User: The target is an antitoxin VbhA domain-containing protein from Paenibacillus.

Target sequence: MAVKKTLKTEARSISAPRYALDELETHAKELFEVRAEVLAGAMYGADGELFTVTEVKERIQQFMKAKVD

Starting antibody Fv, with heavy (HC) and light (LC) chains each numbered sequentially: VH: QVQLVQSGAEVKKPGASVKVSCRASGYTSSSLAISWVRQAPGQGLEWMGWINSYNGDSDYSQKLQGRVTMTTDTSTNTVYMELRTLQSDDTAVYYCARSLLFPDGGNLINLIYVWGQGTTVTVSS VL: DVVMTQSPLSLPVTLGQPASISCRSSQSLVSGSGNNYLNWFQQGPGQSPRRLIYKASNRDSGVPDRFSGSGSGTDFTLKISRVEAEDVGVYYCMQGFQIPVTFGGGTKVEIK

Predicted structure:
């Protein structure tokens, strides 16, 4: 039991899967609790074509902060 | 429209191996997490593991570690699941399923959201 | 491993009447961010599973509003407000919170 949890924690160092924006936009509410339009805005001009869920989440957070200013 | 199309039914003898294919279509890229889940006759669902269809990174259930290998062919948008040293209790329908994987609070979340049609594998003498 | 326990195993129901399915997990499915990673799937006869509910209570796209999910932590419920003939099949809960992913034993819904 404890060994399995340790291995799962270490497995987080494996490269997370990357997704195209069209797939992430389809799941914007599920993954990020935002509308697809907010995701599109946050990702406008992003480098590359494939992204991890974490990368997109961080970019949305930054996008939402900038709008307040 | 995401679709997962699997290879056809297989009949195997104990000790043999089976290799099931799963072809993905519908999104711009094949860089996806594909889970494999099996269902023995009249039984529930058992998760076998997942593979990143782009780079081949994979994680297997502890029960099947050492007997299962998942591979990918990006040129055909196809992943494969091979189960070795088959026994009669490996008789099942084998599904591939598309997953969203990501960390949340120290856990690796796995969200299965669409399934292939299934591949029946029968292991009998 | 997280054990998922469904009840009942068999649920005969009269057309137009409600149905309720229980799922209990051996560990809390609430993440540090407050999300309950509990999903519900429907498997019609001879068919692949289809996702109905994600994160305990959210209907997936195209799922009729007669389906609703509720619960938090370790206790979850799927309700069908008015069962229709197309709702026949086996329903599974699934936790996607930790590896290995595990499923409930299933609840067979059939018309009596």
């Amino acid at each position: 039991m404890a060994v399995k949890k340790t291995l799962k924690t270490e497995a987080r160092s494996i490269s997370a899967p990357r997704y195209a924006l069209d797939e992430l936009e389809t799941h914007a509410k599920e993954l990020f609790e935002v509308r697809a339009e907010v995701l599109a805005g946050a990702m406008y001009g992003a480098d590359g074509e494939l992204f991890t869920v974490t990368e997109v989440k961080e970019r949305i957070q930054q996008f939402m902060k900038a709008k307040v200013d | 429209q995401v679709q997962l199309v699997q290879s056809g039914a297989e009949v195997k003898k104990p000790g043999a191996s089976v290799k099931v294919s799963c072809r993905a279509s519908g999104y711009t890229s094949s860089s996806l997490a594909i889970s494999w889940v099996r269902q023995a006759p009249g039984q529930g669902l058992e998760w076998m593991g997942w593979i990143n269809s782009y780079n081949g990174d994979s994680d297997y259930s502890q029960k099947l570690q050492g007997r299962v290998t998942m591979t990918t062919d990006t040129s055909t948008n196809t992943v494969y699941m091979e189960l070795r040293t088959l026994q009669s209790d490996d008789t099942a329908v084998y599904y591939c399923a598309r997953s969203l994987l990501f960390p949340d609070g120290g856990n690796l979340i796995n969200l299965i959201y669409v399934w292939g049609q299934g591949t029946t594998v029968t292991v009998s003498s | 491993d997280v054990v998922m326990t469904q009840s009942p195993l068999s649920l005969p129901v009269t057309l137009g009447q409600p149905a309720s399915i229980s799922c209990r997990s051996s560990q809390s499915l609430v993440s540090g961010s407050g999300n309950n990673y509990l999903n519900w799937f429907q498997q019609g006869p001879g068919q692949s599973p289809r996702r109905l509910i994600y994160k305990a209570s959210n209907r997936d796209s195209g799922v009729p509003d007669r389906f609703s999910g509720s619960g938090s932590g370790t206790d979850f419920t799927l309700k069908i407000s008015r069962v229709e003939a197309e709702d026949v099949g086996v329903y599974y809960c699934m936790q996607g919170f930790q590896i290995p992913v595990t499923f409930g034993g299933g609840t067979k819904v059939e018309i009596k």

Expert: All structures and outcomes here are computed predictions about the interface, not measurements.

User: Round 1 changes HC tyrosine 27 to proline, HC leucine 101 to valine and LC tyrosine 54 to arginine. The old residues touch target Asp22 and Glu23, Pro17 and Tyr19, and Glu30, respectively. What happens?

Expert: Predicted binding is much weaker. HC Val101 keeps its contacts and LC Arg54 adds a salt bridge to target Glu30, but HC Pro27 loses touch and HC Thr28 stops hydrogen bonding to target Asp22. Disturbing that loop probably outweighs the new charge pair.

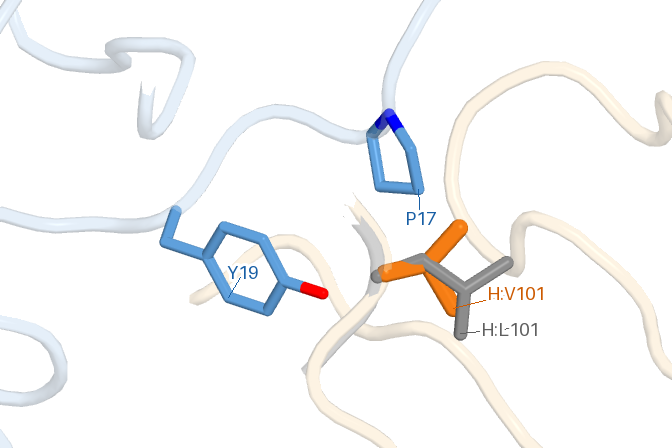
HC leucine 101 to valine beside target Pro17 and Tyr19, with the old side chain gray, the new orange and the target blue. The close-ups each come from a single predicted structure, whose polar contacts are dashed; the description keeps to bonds found in a majority of the models.

User: Round 2 takes HC threonine 28 to arginine and HC asparagine 52 to aspartate. The threonine hydrogen bonds to target Asp22, while the asparagine grazes target Ser15 through Pro17.

Expert: This is a better predicted binder and becomes the parent sequence. HC Arg28 trades its hydrogen bonds for a salt bridge with target Glu49, HC Asp52 settles against target Pro17, and packing grows around target Arg18 and Tyr19. Either change could be responsible.

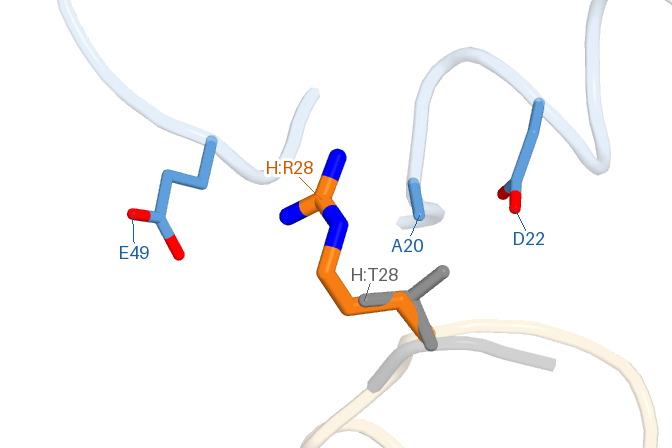
HC threonine 28 to arginine, with target Ala20, Asp22 and Glu49.

User: What about HC tyrosine 27 to lysine, tyrosine 54 to histidine, arginine 98 to asparagine and leucine 101 to asparagine in round 3?

Expert: In order, these contact target Asp22, Glu23 and Thr26; Arg18 and Leu50; Tyr19 and Glu23; and Pro17 and Tyr19. Predicted binding weakens. The antibody shifts, HC Lys27 makes no stable contact, and HC Asn98 reduces a salt bridge with target Glu23 to a hydrogen bond. Packing on target Pro17 and Arg18 also goes, so several losses likely add up.

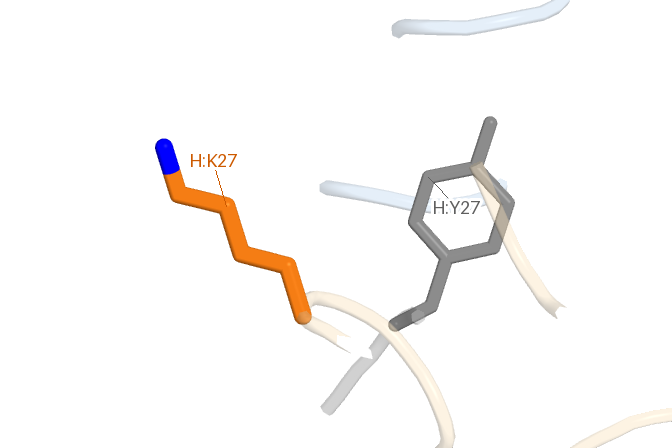
HC tyrosine 27 to lysine, with the old binder overlaid on the new pose.

User: Round 4 changes HC arginine 28 to serine, serine 31 to alanine, aspartate 57 to valine and glycine 105 to aspartate. The first three bond to target Glu49, the Arg18 backbone and Arg12, respectively; the glycine has no stable partner.

Expert: Predicted binding is stronger, and all four carry forward. HC Ser28 restores two hydrogen bonds to target Asp22, and HC Ala31 rests on target Leu50. HC Val57 and Asp105 make no lasting contact. Two salt bridges disappear, suggesting that a close local fit can be worth more than exposed charge pairs.

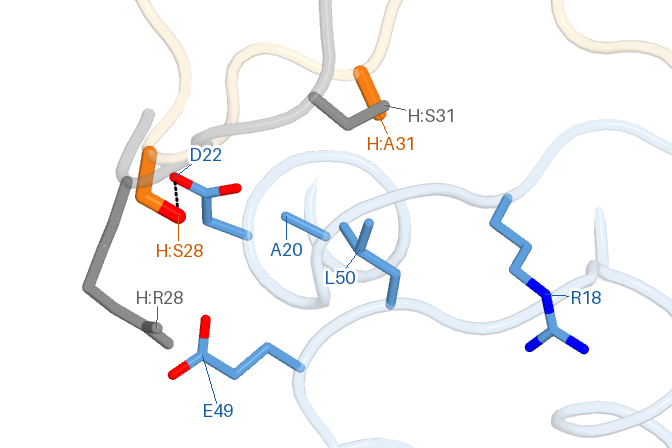
HC arginine 28 to serine and serine 31 to alanine, with target Arg18, Asp22, Glu49 and Leu50.

User: Round 5 tries HC tyrosine 27 to tryptophan and serine 28 to phenylalanine. The tyrosine lies against target Asp22 and Glu23, and the serine bonds to that aspartate.

Expert: The result is a poorer predicted binder. In a shifted pose both rings touch target Asp22, but its hydrogen bonds to HC position 28 are gone. A carboxylate is probably better served by a hydroxyl than by extra bulk.

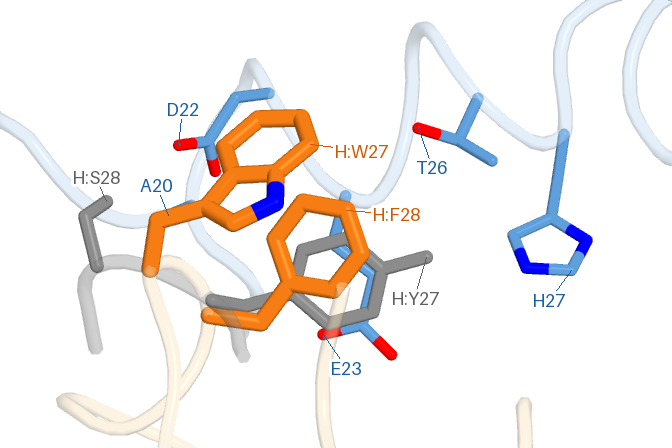
HC tyrosine 27 to tryptophan and serine 28 to phenylalanine, near target Asp22 and Glu23.

User: In round 6, it is HC alanine 33 to valine, valine 57 to aspartate and leucine 108 to methionine. Only the alanine has steady partners, target Pro17 and Tyr19.

Expert: Predicted binding is essentially unchanged, so the parent sequence stays. HC Val33 keeps both partners. New packing on target Ile14 may offset a lost Pro17 contact and a lost hydrogen bond to Tyr19.

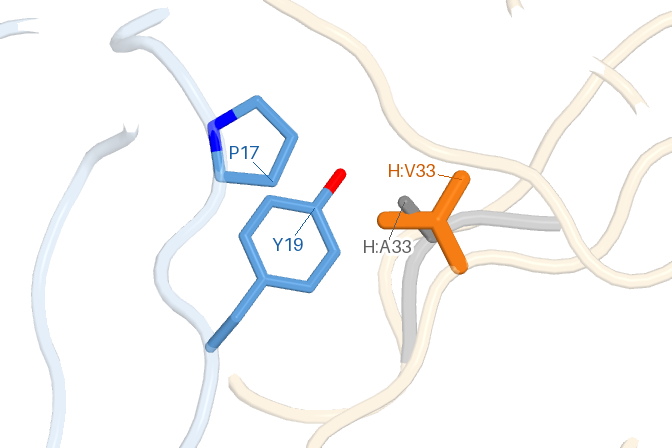
HC alanine 33 to valine, with target Pro17 and Tyr19.

User: And round 7, with HC leucine 108 to tyrosine, HC leucine 111 to glutamine and LC tyrosine 54 to asparagine? The first has no stable contact; the others press on target Glu30.

Expert: They make a better predicted binder, the new parent sequence. HC Gln111 hydrogen bonds to target Glu30, which LC Asn54 still touches, while HC Tyr108 only brushes the target. The pose adjusts, and HC Asn55 reaches target Ser15 and the Ala16 backbone. Amides plausibly suit the glutamate better than bulky nonpolar surfaces, though no change is tested alone.

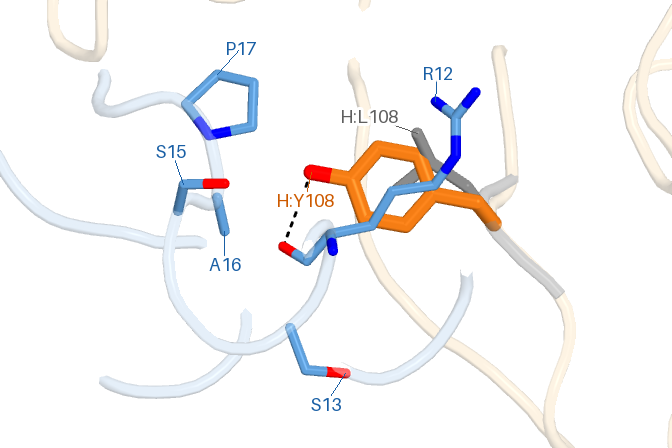
HC leucine 108 to tyrosine near target Ser15, Ala16 and Pro17, with the old binder overlaid on the new pose.

User: Round 8 changes HC valine 57 to glutamate, HC asparagine 107 to arginine and LC asparagine 54 to tyrosine. Only the LC residue holds a contact, with target Glu30.

Expert: Predicted binding is weaker. LC Tyr54 keeps that contact, but neither new charge finds a firm partner. The antibody moves and HC Asn55 loses its bond to target Ala16, which may explain the drop.

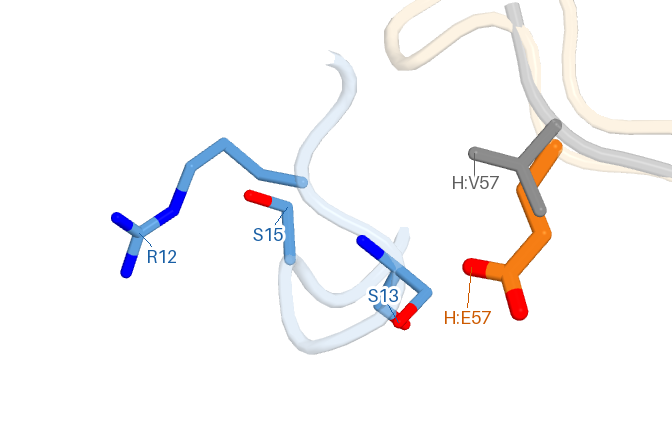
HC valine 57 to glutamate, with target Arg12, Ser13 and Ser15.

User: Round 9 pairs HC phenylalanine 102 to aspartate with HC tyrosine 108 to tryptophan. The phenylalanine covers target Leu31 and Val53; the tyrosine skims target Ser15 through Pro17.

Expert: This pair gives a poorer predicted binder. In an altered pose, HC Asp102 forms a salt bridge with target Lys57 and HC Trp108 meets target Ala16. However, the aspartate leaves target Val53 and sits against Leu31, and putting charge on that hydrophobic patch is probably costly.

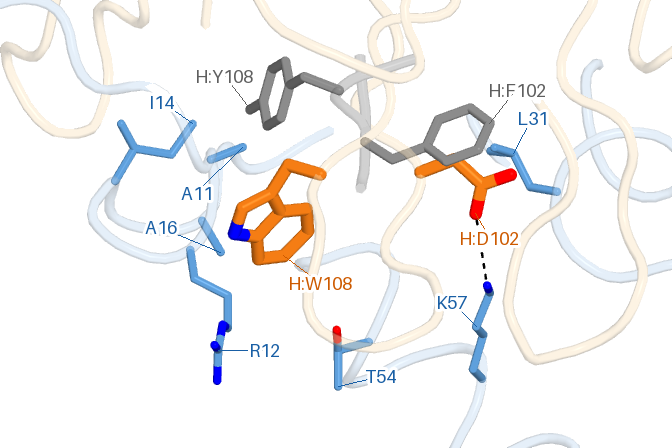
HC tyrosine 108 to tryptophan and phenylalanine 102 to aspartate, with target Ala16, Leu31 and Lys57.

User: How does round 10 fare, with HC serine 29 to glutamate and alanine 33 to proline? The serine grazes target Ala20 and Leu50, and the alanine contacts target Pro17 and Tyr19.

Expert: Predicted binding falls. HC Pro33 keeps its partners, though HC Leu100 slips off target Tyr19. HC Glu29 adds packing but lands near target Glu49, where like charges probably repel.

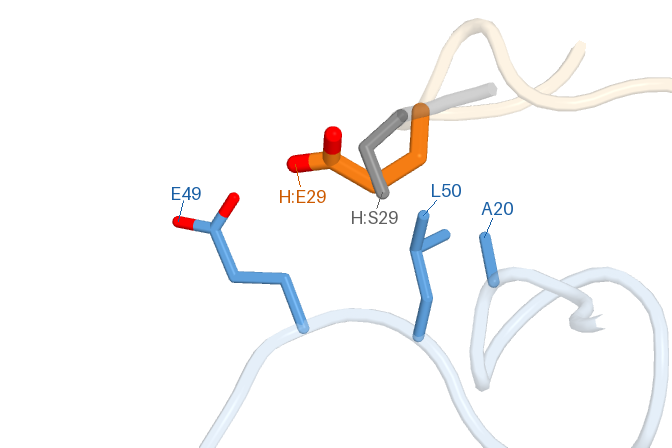
HC serine 29 to glutamate, with target Ala20, Glu49 and Leu50.

User: Round 11 changes HC tyrosine 27 to methionine, serine 99 to glycine, phenylalanine 102 to glutamine and tyrosine 113 to threonine.

Expert: Their respective partners are target Asp22 and Glu23; the Tyr19 backbone bond; Leu31 and Val53; and Glu23 and His27. The variant is a far poorer predicted binder. HC Gly99 keeps its bond as the pose moves, but HC Met27 disengages, HC Gln102 misses target Val53, and HC Thr113 makes no bond to target Glu23. Removing three aromatic rings likely strips too much from the interface.

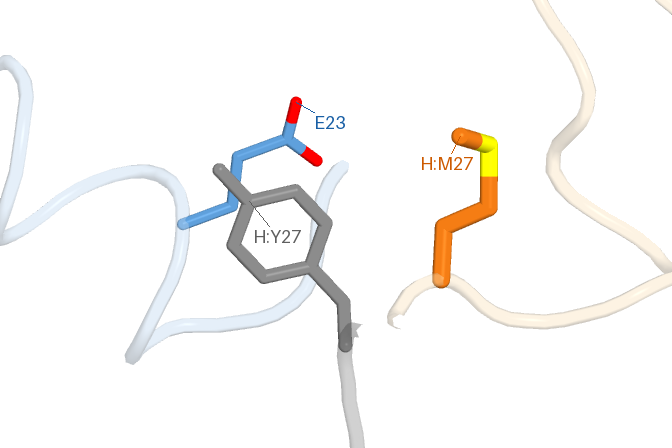
HC tyrosine 27 to methionine near target Glu23, with the old binder overlaid on the new pose.

User: Round 12 has HC aspartate 52 to asparagine, valine 57 to aspartate, tyrosine 108 to methionine and asparagine 110 to leucine. The aspartate rests on target Pro17, the tyrosine brushes that loop, and the others lack stable contacts.

Expert: Predicted binding is much weaker. None of the new residues engages firmly, and the antibody repositions. HC Asn55 releases target Ser15 and Ala16, and HC Arg98 leaves target Tyr19, so the damage seems largely indirect.

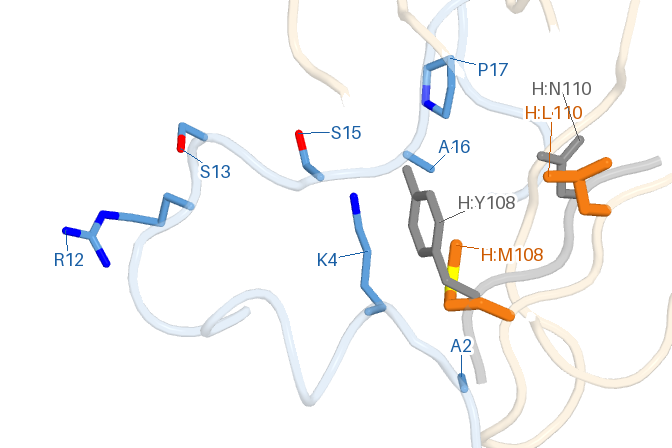
HC tyrosine 108 to methionine and asparagine 110 to leucine, near target Ser15, Ala16 and Pro17.

User: For round 13, take HC aspartate 52 to phenylalanine, tyrosine 54 to tryptophan, serine 99 to methionine and tyrosine 113 to serine. They contact target Pro17; Arg18 and Leu50; Tyr19; and Glu23 and His27, respectively.

Expert: Predicted binding drops sharply. HC Phe52 and Met99 lose contact, HC Trp54 moves to target Pro17, and HC Ser113 scarcely reaches target His27. The larger side chains may crowd the target loop and force the accompanying change of pose.

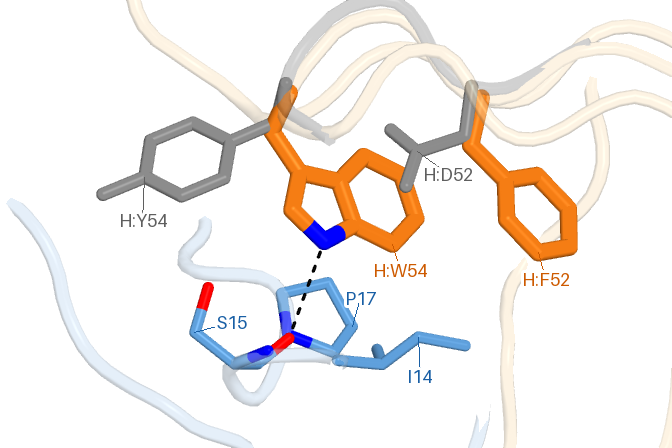
HC tyrosine 54 to tryptophan and aspartate 52 to phenylalanine near target Ile14, Ser15 and Pro17, with the old binder overlaid on the new pose.

User: Round 14 changes HC tyrosine 27 to lysine, leucine 100 to isoleucine and tyrosine 113 to tryptophan. Both tyrosines contact target Glu23, and the leucine nestles among target Tyr19, His27 and Leu31.

Expert: It is a much poorer predicted binder. HC Ile100 retains its partners, but HC Lys27 only grazes target Asp22, and HC Trp113 lies on target Thr26 and His27 without bonding to Glu23. Losing both tyrosines probably matters, and the shifted pose also brings LC Asp60 near the like charge of target Glu30.

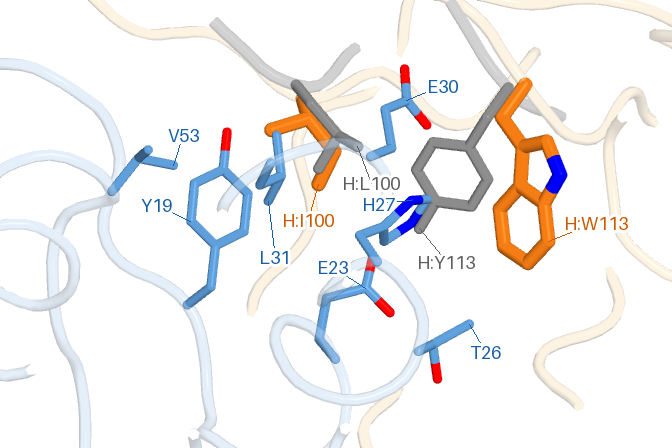
HC leucine 100 to isoleucine and tyrosine 113 to tryptophan, with target Tyr19, Glu23, His27 and Leu31.

User: What of HC asparagine 107 to threonine and tyrosine 113 to methionine in round 15? The asparagine has no steady partner; the tyrosine bonds to target Glu23 and leans on His27.

Expert: Predicted binding is weaker. HC Thr107 stays unengaged, while HC Met113 keeps target His27 but has no hydroxyl for Glu23. That missing hydrogen bond is the likeliest cause.

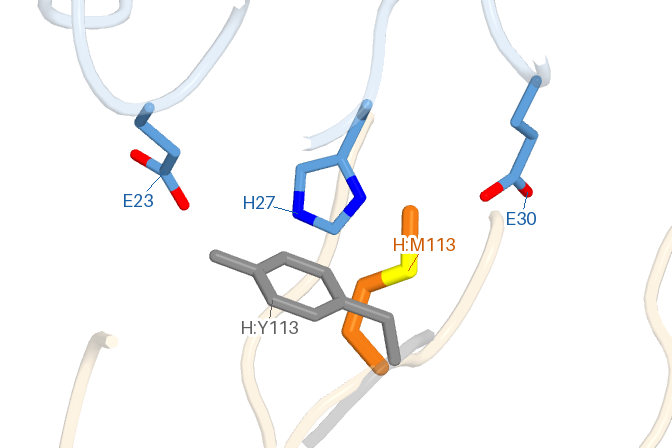
HC tyrosine 113 to methionine, with target Glu23, His27 and Glu30.

User: Round 16 changes HC serine 28 to threonine, asparagine 55 to aspartate and glutamine 111 to leucine. These hydrogen bond to target Asp22, the Ser15 and Ala16 backbone, and Glu30, respectively.

Expert: They yield a poorer predicted binder. The pose shifts, HC Thr28 loses the backbone bond to target Asp22, HC Asp55 only skims target Ser15, and HC Leu111 merely touches target Glu30. Replacing two amides removes hydrogen bond donors, which probably contributes.

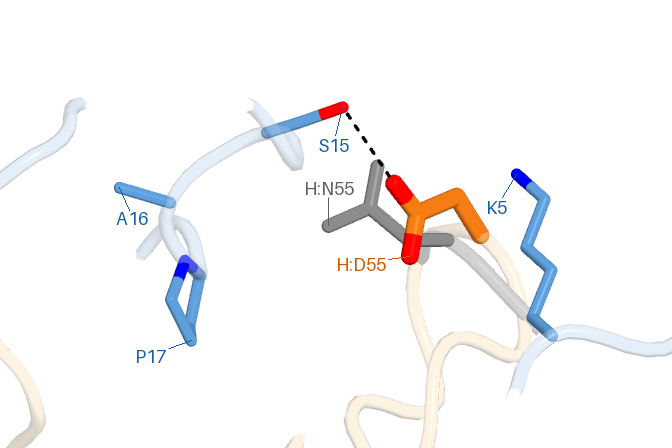
HC asparagine 55 to aspartate, with target Lys5, Ser15, Ala16 and Pro17.

User: Which design is best overall, and what does this target want?

Expert: The round 7 design, a far better predicted binder than the start, with a confidently modelled interface. It carries HC Ser28, Ala31, Asp52, Val57, Asp105, Tyr108 and Gln111, plus LC Asn54.

Its sequence is: VH: QVQLVQSGAEVKKPGASVKVSCRASGYSSSALAISWVRQAPGQGLEWMGWIDSYNGVSDYSQKLQGRVTMTTDTSTNTVYMELRTLQSDDTAVYYCARSLLFPDDGNYINQIYVWGQGTTVTVSS VL: DVVMTQSPLSLPVTLGQPASISCRSSQSLVSGSGNNYLNWFQQGPGQSPRRLINKASNRDSGVPDRFSGSGSGTDFTLKISRVEAEDVGVYYCMQGFQIPVTFGGGTKVEIK

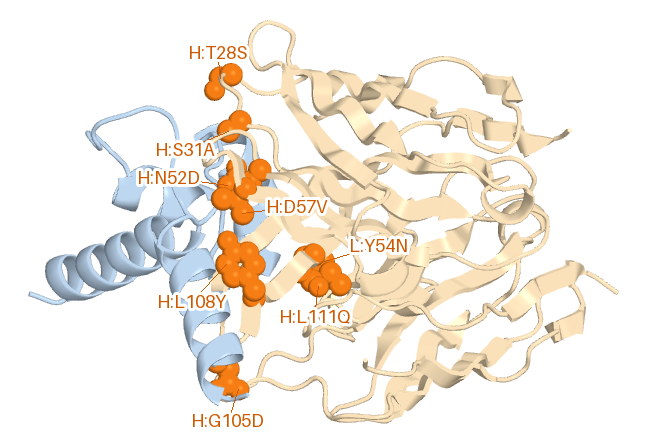
The whole final complex, target pale blue and binder pale orange, with side chains that differ from the start as orange spheres.

Although changes always come in groups, the predictions favor a consistent pattern. Target Asp22 and Glu23 suit the ring of HC Tyr27, the small hydroxyl of HC Ser28, the charge of HC Arg98 and the hydrogen bond from HC Tyr113. Target Glu30 and Glu33 suit polar or positive partners: HC Gln111, LC Arg51 and LC Lys55.

The target loop from Ser15 to Tyr19 favors compact residues at HC 33 and 52, aromatic packing from HC Tyr54, and backbone hydrogen bonds involving HC Asn55, Ser99 and Leu101. Target Leu31 and Val53 favor hydrophobic cover, supplied by HC Leu100 and Phe102.

The predictions argue against replacing HC Tyr27 or Tyr113, crowding the target loop, putting charge on the hydrophobic patch, or placing an acid beside target Glu49.